Reading a designed binder for an archaeal acylphosphatase, edit by edit

The target is an acylphosphatase from Archaea, and the binder is a minibinder of 73 residues.

Target sequence: MNEKRVKKMMLNKRIVIEGEKVHNVGYRPFLLWKACELGIPNYDAKNVEEEGKQMMIVSFGGEENQLKSFIEFVKENYPPRAKVSGVSEDEPPERVMSMDSYIKFLHVEQLYELAHIPQIYKELKNVNGVIQI
Starting binder, the first template: NNNKKLSDLNLEDKKELAKLFMKTSELSQRADELAEKIKKNGSASEKEREELRYLFREQKKVKEKTIDILFFR

Here is the predicted structure of the unmutated complex.
Amino acid sequence: MNEKRVKKMMLNKRIVIEGEKVHNVGYRPFLLWKACELGIPNYDAKNVEEEGKQMMIVSFGGEENQLKSFIEFVKENYPPRAKVSGVSEDEPPERVMSMDSYIKFLHVEQLYELAHIPQIYKELKNVNGVIQI
Amino acid sequence: NNNKKLSDLNLEDKKELAKLFMKTSELSQRADELAEKIKKNGSASEKEREELRYLFREQKKVKEKTIDILFFR
């Protein structure tokens, strides 16, 4: 192997994960964890629904070996509640946001999601047996 | 929102944040399921009350850990 073939180049890729159940199964944080583990510097994932079919579009950018490892992981590992029918590659995106920016968007979503639990308490205060939490 | 960071996140902090986000999804789902059961039954069992207290304490911990990672060293 000569040094001229060592990959230093940044590449962008996009994959589509589709299936009966790929939303609301913890998929986005699951994949975030793996992308972080592989050191992928540019990353986002978004849920898309078309005609009742659930899809997740994952855009990521980094070194070729990082991307190959990520794709291999996605094809072989699903969150426990996911029902995946396929993983396919799509046209590479021109730009992918930084991992740090994506994490900030997820943090905002986390705050809304966490606030849901105190709201449930408030809604339940009139139900017998819950009053004194 | 993205203008007040004190430092860039290292790899291990990002991995921990991902786990906290996964925990958030779990807590939210458990809370929804529990609330539906209690509303349908019109009451909460002792076990269900314990679970609700646990979810409340855990959501506070997750929030505090997330803030600590994002804004403190």
């Amino acid at each position: 192997m000569n040094e001229k073939r060592v990959k230093k180049m940044m590449l962008n890729k996009r994959i589509v994960i589709e299936g009966e159940k790929v939303h609301n199964v913890g998929y986005r944080p699951f994949l975030l964890w793996k992308a972080c583990e592989l050191g992928i510097p540019n990353y986002d994932a978004k849920n898309v629904e078309e005609e009742g079919k659930q899809m997740m579009i994952v855009s990521f950018g980094g070194e070729e070996n990082q991307l190959k490892s990520f794709i291999e992981f996605v094809k072989e590992n699903y969150p426990p509640r996911a029902k995946v029918s396929g993983v396919s590659e799509d046209e590479p995106p021109e730009r992918v946001m930084s991992m740090d920016s994506y994490i900030k968007f997820l943090h905002v979503e986390q705050l809304y999601e966490l606030a849901h639990i105190p709201q449930i308490y408030k809604e339940l205060k009139n139900v017998n047996g819950v009053i004194q939490i | 929102n993205n203008n007040k960071k004190l430092s860039d996140l290292n790899l291990e902090d990002k991995k921990e944040l991902a786990k906290l986000f996964m925990k958030t999804s779990e807590l939210s789902q458990r809370a929804d399921e529990l609330a539906e059961k209690i509303k349908k039954n019109g009451s909460a069992s002792e076990k269900e009350r314990e679970e609700l207290r646990y979810l409340f304490r855990e959501q506070k911990k997750v929030k505090e850990k997330t803030i600590d990672i994002l804004f403190f060293r």

Nothing here was measured in a laboratory: the structures are computed, and each effect was called from a structure prediction model's score for the interface.

1. The first design carried one edit, Ala31→Asn, in the binder's first helix. It ranked far worse than the template, which stayed as it was. Ala31 sat lightly against the target's Ile117 and Ile120. With Asn there, the model settled on no reliable placement, so there are no new contacts to read. A likely reason is polarity: Asn brings a polar group to a spot faced by two greasy isoleucines.

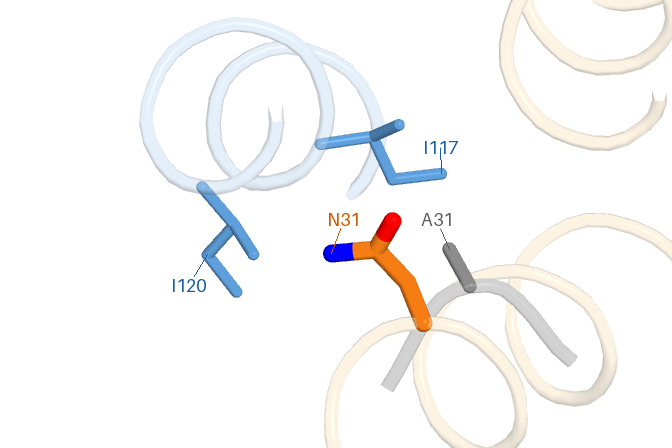
Ala31→Asn beside target residues Ile117 and Ile120, with the old side chain in gray, the new one in orange and the target in blue. These views use one predicted model apiece and draw its polar contacts as dashes; the text counts only contacts that most of the models share.

2. The next design combined Lys14→Asn/Gly42→Ile/Arg49→Gln/Thr66→Ser. It ranked worse, and the template was kept. Lys14 had formed a salt bridge with the target's Asp100 and packed on Ile103. Arg49 had hydrogen-bonded to the backbone of Gly129, and Thr66 to Gln110, while Gly42, in the loop between the helices, only grazed Val127 and Asn128. The model gave no trustworthy pose for the replacements, so the loss can't be assigned to any one of the four.

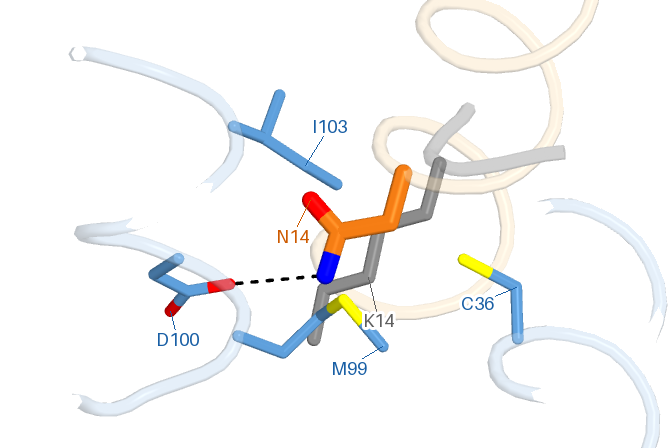
Lys14→Asn, with target residues Cys36, Met99, Asp100 and Ile103.

3. This design made a single edit, Ala35→Arg, on the first helix. It outperformed the template in silico and became the new one. Ala35 had made only slight contact with the target's Ile120 and Leu124. Arg35 packed on Ile120 and formed a salt bridge with Glu123. The gain probably comes from that pairing of opposite charges, added where the small Ala had offered little.

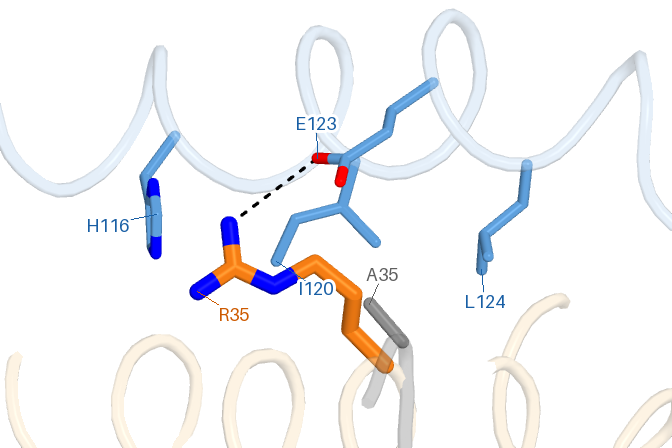
Ala35→Arg, with target residues His116, Ile120, Glu123 and Leu124.

4. Here Arg35→Ala/Thr66→Ile undid the previous edit and added another on the second helix. Computed binding went down, so Arg35 and Thr66 stayed. Ala35 still touched the target's Ile120 but lost the salt bridge with Glu123. Ile66 packed on Leu111 and gave up the hydrogen bond that Thr66 had made to Gln110. Losing the charge pair at 35 fits the drop, though Ile66 may share the blame.

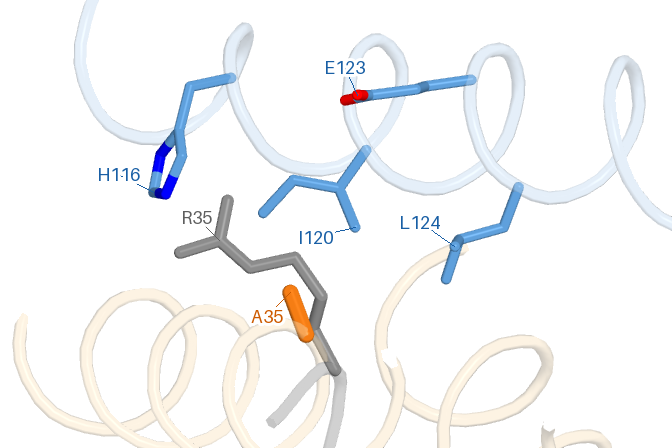
Arg35→Ala, with target residues His116, Ile120, Glu123 and Leu124.

5. Leu20→Asn/Leu52→Tyr placed one edit on each helix. The pair was predicted to be strongly deleterious, and the template did not change. Leu20 had brushed the target's Gln110; Asn20 held no steady contact. Tyr52, by contrast, gained: Leu52 had packed on Tyr121 alone, while Tyr52 also reached Ile117, Ile120 and Leu124 and hydrogen-bonded to the backbone of Ile117. Elsewhere, Phe21 lost its packing on Ile103. The contacts do not explain so large a fall, and the two edits were not separated.

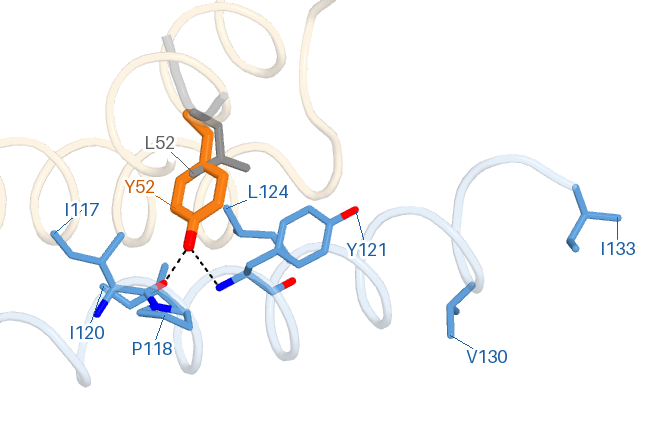
Leu52→Tyr, with target residues Ile117, Pro118, Ile120, Tyr121, Leu124, Val130 and Ile133.

6. Gln29→Tyr/Phe56→Tyr put a tyrosine on each helix. This design ranked better and became the template. Gln29 had only skimmed the target's Asn24, Val25 and Arg81, whereas Tyr29 packed on Arg81. Tyr56 kept the contacts of Phe56, on Pro118 and Tyr121. The visible change is therefore at 29, where an aromatic ring may suit the positively charged Arg81, but the share of each edit is unknown.

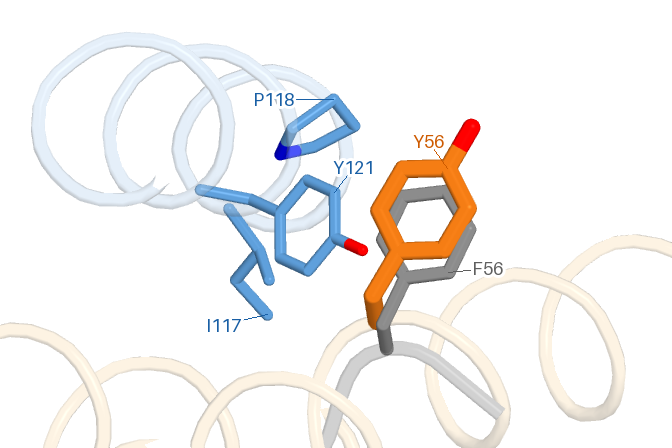
Phe56→Tyr, with target residues Ile117, Pro118 and Tyr121.

7. Lys15→Met/Ala31→Phe changed two positions on the first helix. The design ranked far lower and was dropped. Met15 kept its packing on the target's Glu37 and exchanged Cys36 for Trp33. Phe31 packed on Ile117, Ile120 and Tyr121, much more contact than Ala31 had made. More contact did not mean a better prediction. Phe may simply be too large for this close spot, though the loss of the Lys15 charge beside Glu37 cannot be ruled out.

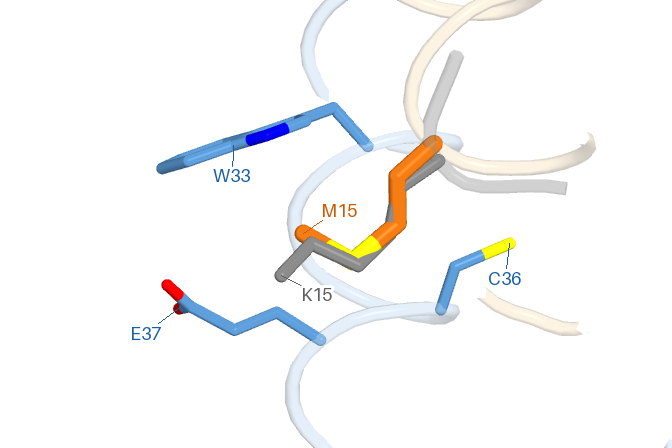
Lys15→Met, with target residues Trp33, Cys36 and Glu37.

8. Leu6→Phe/Phe21→Tyr/Tyr56→His/Thr66→Ile changed four contact positions at once. The result ranked far worse, and the template held. Leu6 had packed on the target's Asp100, Ile103 and Lys104, and Phe21 lay among Pro29, Leu32, Ile103, Leu106, His107 and Gln110. Tyr56 covered Pro118 and Tyr121, and Thr66 hydrogen-bonded to Gln110. None of the new side chains was placed reliably, so the cause stays open.

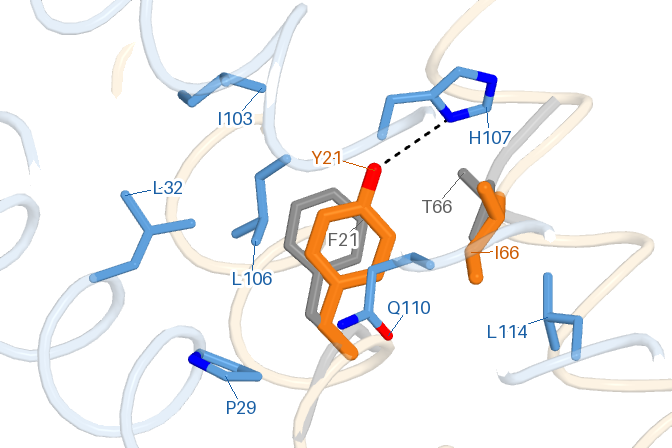
Phe21→Tyr and Thr66→Ile, with target residues Pro29, Leu32, Ile103, Leu106, His107, Gln110 and Leu114.

9. Lys14→Ala/Arg49→Gln returned to two positions edited before. The design underperformed in silico, leaving the template in place. Ala14 lost the salt bridge with the target's Asp100 and barely met Cys36 and Ile103. Gln49 actually gained packing, on Val130 and Ile131, but Thr66 lost its contacts with Gln110. Ala14 may be too short to serve this edge of the interface, although the pair was not split.

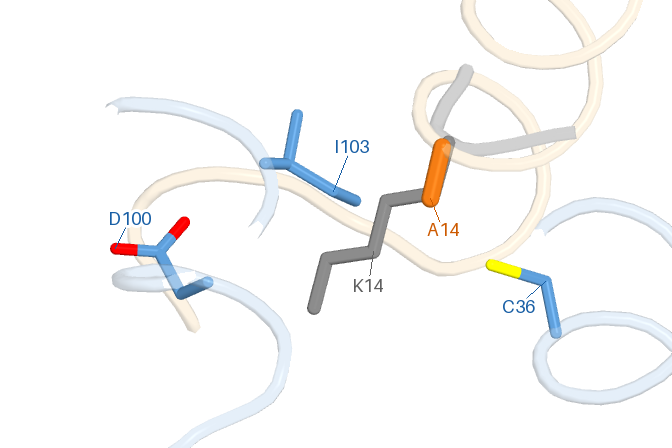
Lys14→Ala, with target residues Cys36, Asp100 and Ile103.

10. Lys14→Glu/Thr24→Val came next, both on the first helix. Computed binding went down sharply, and neither edit was kept. Lys14 had paired with the target's Asp100; Thr24 had hydrogen-bonded to Gln110 and packed on Glu113 and Leu114. The model placed neither new side chain with confidence. Glu14 would set a negative charge near the negative Asp100, a plausible source of trouble, but the part played by Val24 is unknown.

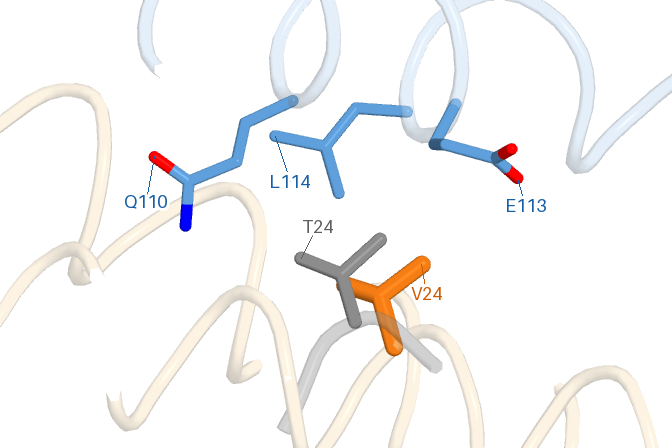
Thr24→Val, with target residues Gln110, Glu113 and Leu114.

11. Leu6→Val/Leu70→Ala trimmed two nonpolar side chains near the binder's ends. The design ranked far worse, and the template was retained. Leu6 had packed on the target's Asp100, Ile103 and Lys104; Val6 kept no steady contact. Ala70 still touched His107, as Leu70 had. Lost nonpolar bulk is the likely common thread, most visibly at 6.

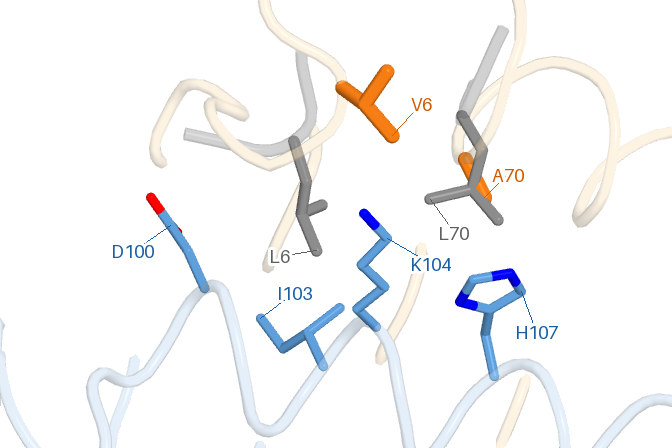
Leu6→Val and Leu70→Ala, with target residues Asp100, Ile103, Lys104 and His107.

12. Lys14→Gln/Ile38→Val/Arg53→Glu/Ile69→Val was predicted to be beneficial as a set, and all four edits went into the template. Gln14 gave up the salt bridge with the target's Asp100 but packed on Met99 and Ile103. Val38 kept Leu124 and lost Ile131. Glu53 gained packing and a hydrogen bond to Tyr121, which Arg53 had barely met. Position 69 touched nothing steadily before or after. Leu9 also gained a hydrogen bond from its backbone to Asp100. The new polar contact at 53 may help, but no edit was isolated.

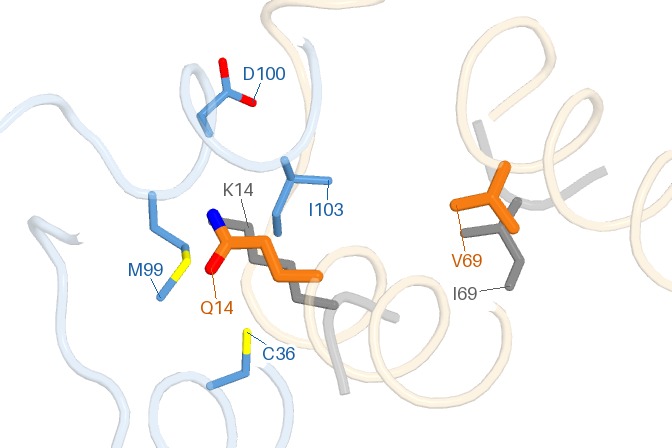
Lys14→Gln and Ile69→Val, with target residues Cys36, Met99, Asp100 and Ile103.

13. Tyr29→Phe removed a single hydroxyl group. It was predicted to be neutral, so Tyr29 stayed in the template. Both side chains packed on the target's Arg81, and neither hydrogen-bonded to it. This suggests that the aromatic ring, rather than the hydroxyl, is what matters here.

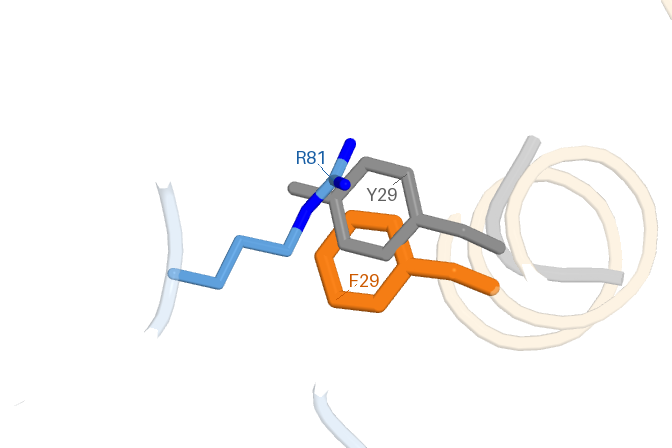
Tyr29→Phe, with target residue Arg81.

14. Ala44→Ile/Phe71→Tyr edited the loop and the end of the second helix. The design ranked higher than the template and replaced it. Ala44 had grazed the target's Val130; Ile44 packed on Val127, and its backbone hydrogen-bonded to Asn128. Phe71 had no steady contact, while Tyr71 hydrogen-bonded to His107. Added nonpolar bulk at 44 and a polar hydroxyl at 71 both fit the gain, in unknown proportion.

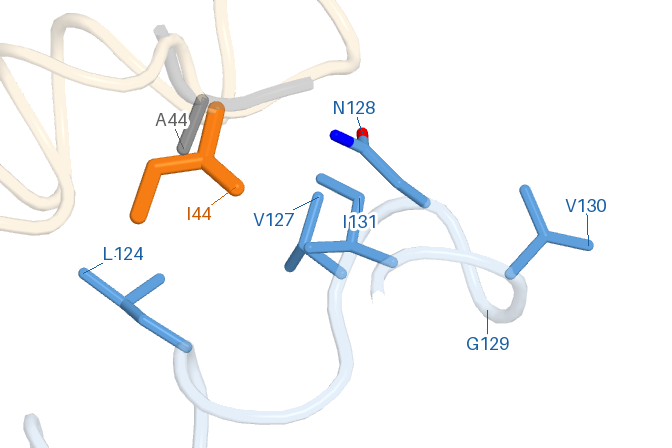
Ala44→Ile, with target residues Leu124, Val127, Asn128, Gly129, Val130 and Ile131.

15. Ala31→Pro/Tyr71→Pro put a proline into each helix. The design ranked far worse, and the template stood. Pro31 packed on the target's Ile117 and Ile120, yet Pro71 lost the hydrogen bond to His107, and Leu34 lost its packing on Leu124. Proline generally fits poorly within a helix, which may outweigh the contact gained at 31.

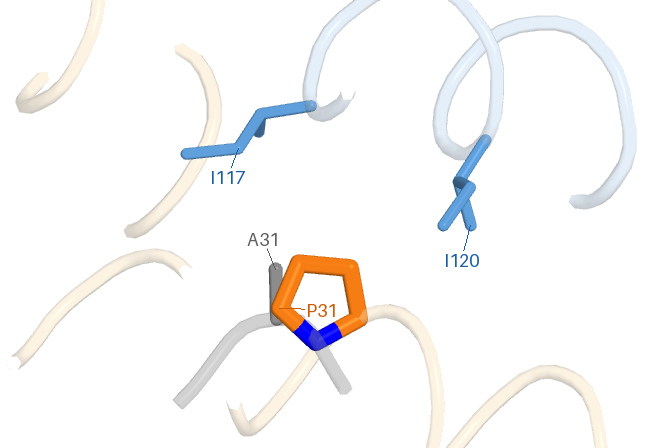
Ala31→Pro, with target residues Ile117 and Ile120.

16. Leu6→Phe/Phe21→Tyr repeated two of the edits from design 8 without the other two. It ranked about level with the template, which was kept. Phe6 left the target's Lys104 and His107 for Cys36, Met99 and Ile103. Tyr21 lost Ile103 but hydrogen-bonded to His107. Both positions kept large, largely nonpolar side chains, which may be why little changed. The heavy loss in design 8 thus more likely involved His56 or Ile66, though the template had changed in between.

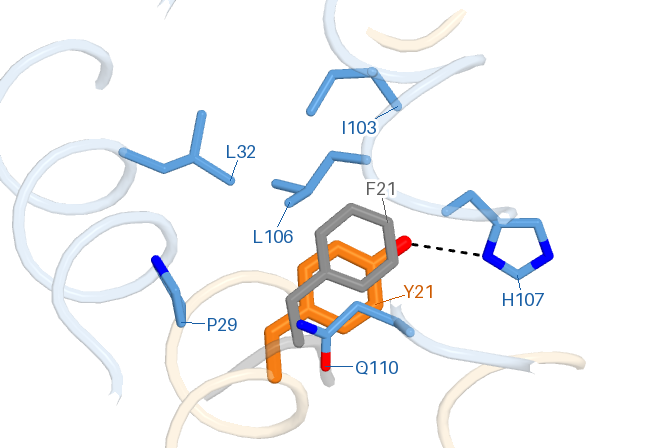
Phe21→Tyr, with target residues Pro29, Leu32, Ile103, Leu106, His107 and Gln110.

The best design overall was number 14. It ranked far better than the starting binder, and its interface was predicted with confidence.

Final binder: NNNKKLSDLNLEDQKELAKLFMKTSELSYRADELREKVKKNGSISEKEREELEYLYREQKKVKEKTIDVLYFR

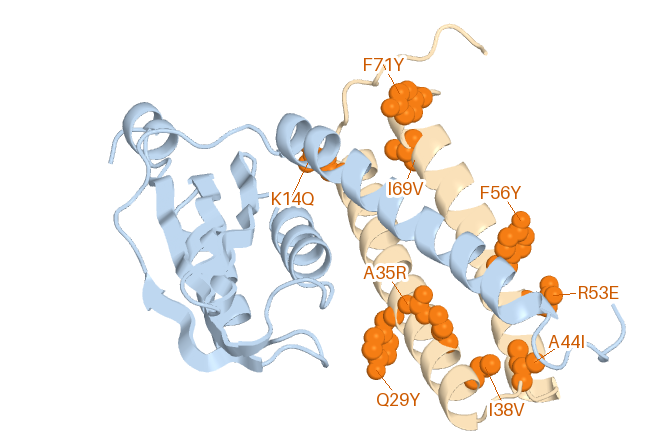
The whole final complex, with the target in pale blue, the binder in pale orange and the side chains that differ from the start as orange spheres.

What this target wants from a binder, as far as the predictions go, is a nonpolar first helix with well-chosen polar contacts around it. Phe21 lies at the center, against the target's Pro29, Leu32, Ile103, Leu106 and His107; a large aromatic is favored there, and Tyr appears tolerated. Position 6 favors a bulky nonpolar side chain, Leu or Phe rather than Val. Position 31 favors small Ala: Asn fared far worse alone, and Phe and Pro did so in pairs. On the second helix, Leu52 and Tyr56 cover Pro118, Tyr121 and Leu124.

Around these, Arg35 suits Glu123, an aromatic at 29 suits Arg81, and Glu53 and Tyr71 offer hydrogen bonds to Tyr121 and His107. At 14, Gln came with a gain, while Asn, Ala and Glu came with losses, so length without negative charge seems the safer choice near Asp100. The predictions also advise caution in replacing Thr66 or Arg49, since every design that did so ranked worse, though always with other edits present. Finally, extra contact alone is a poor guide, as Phe31 and Tyr52 showed.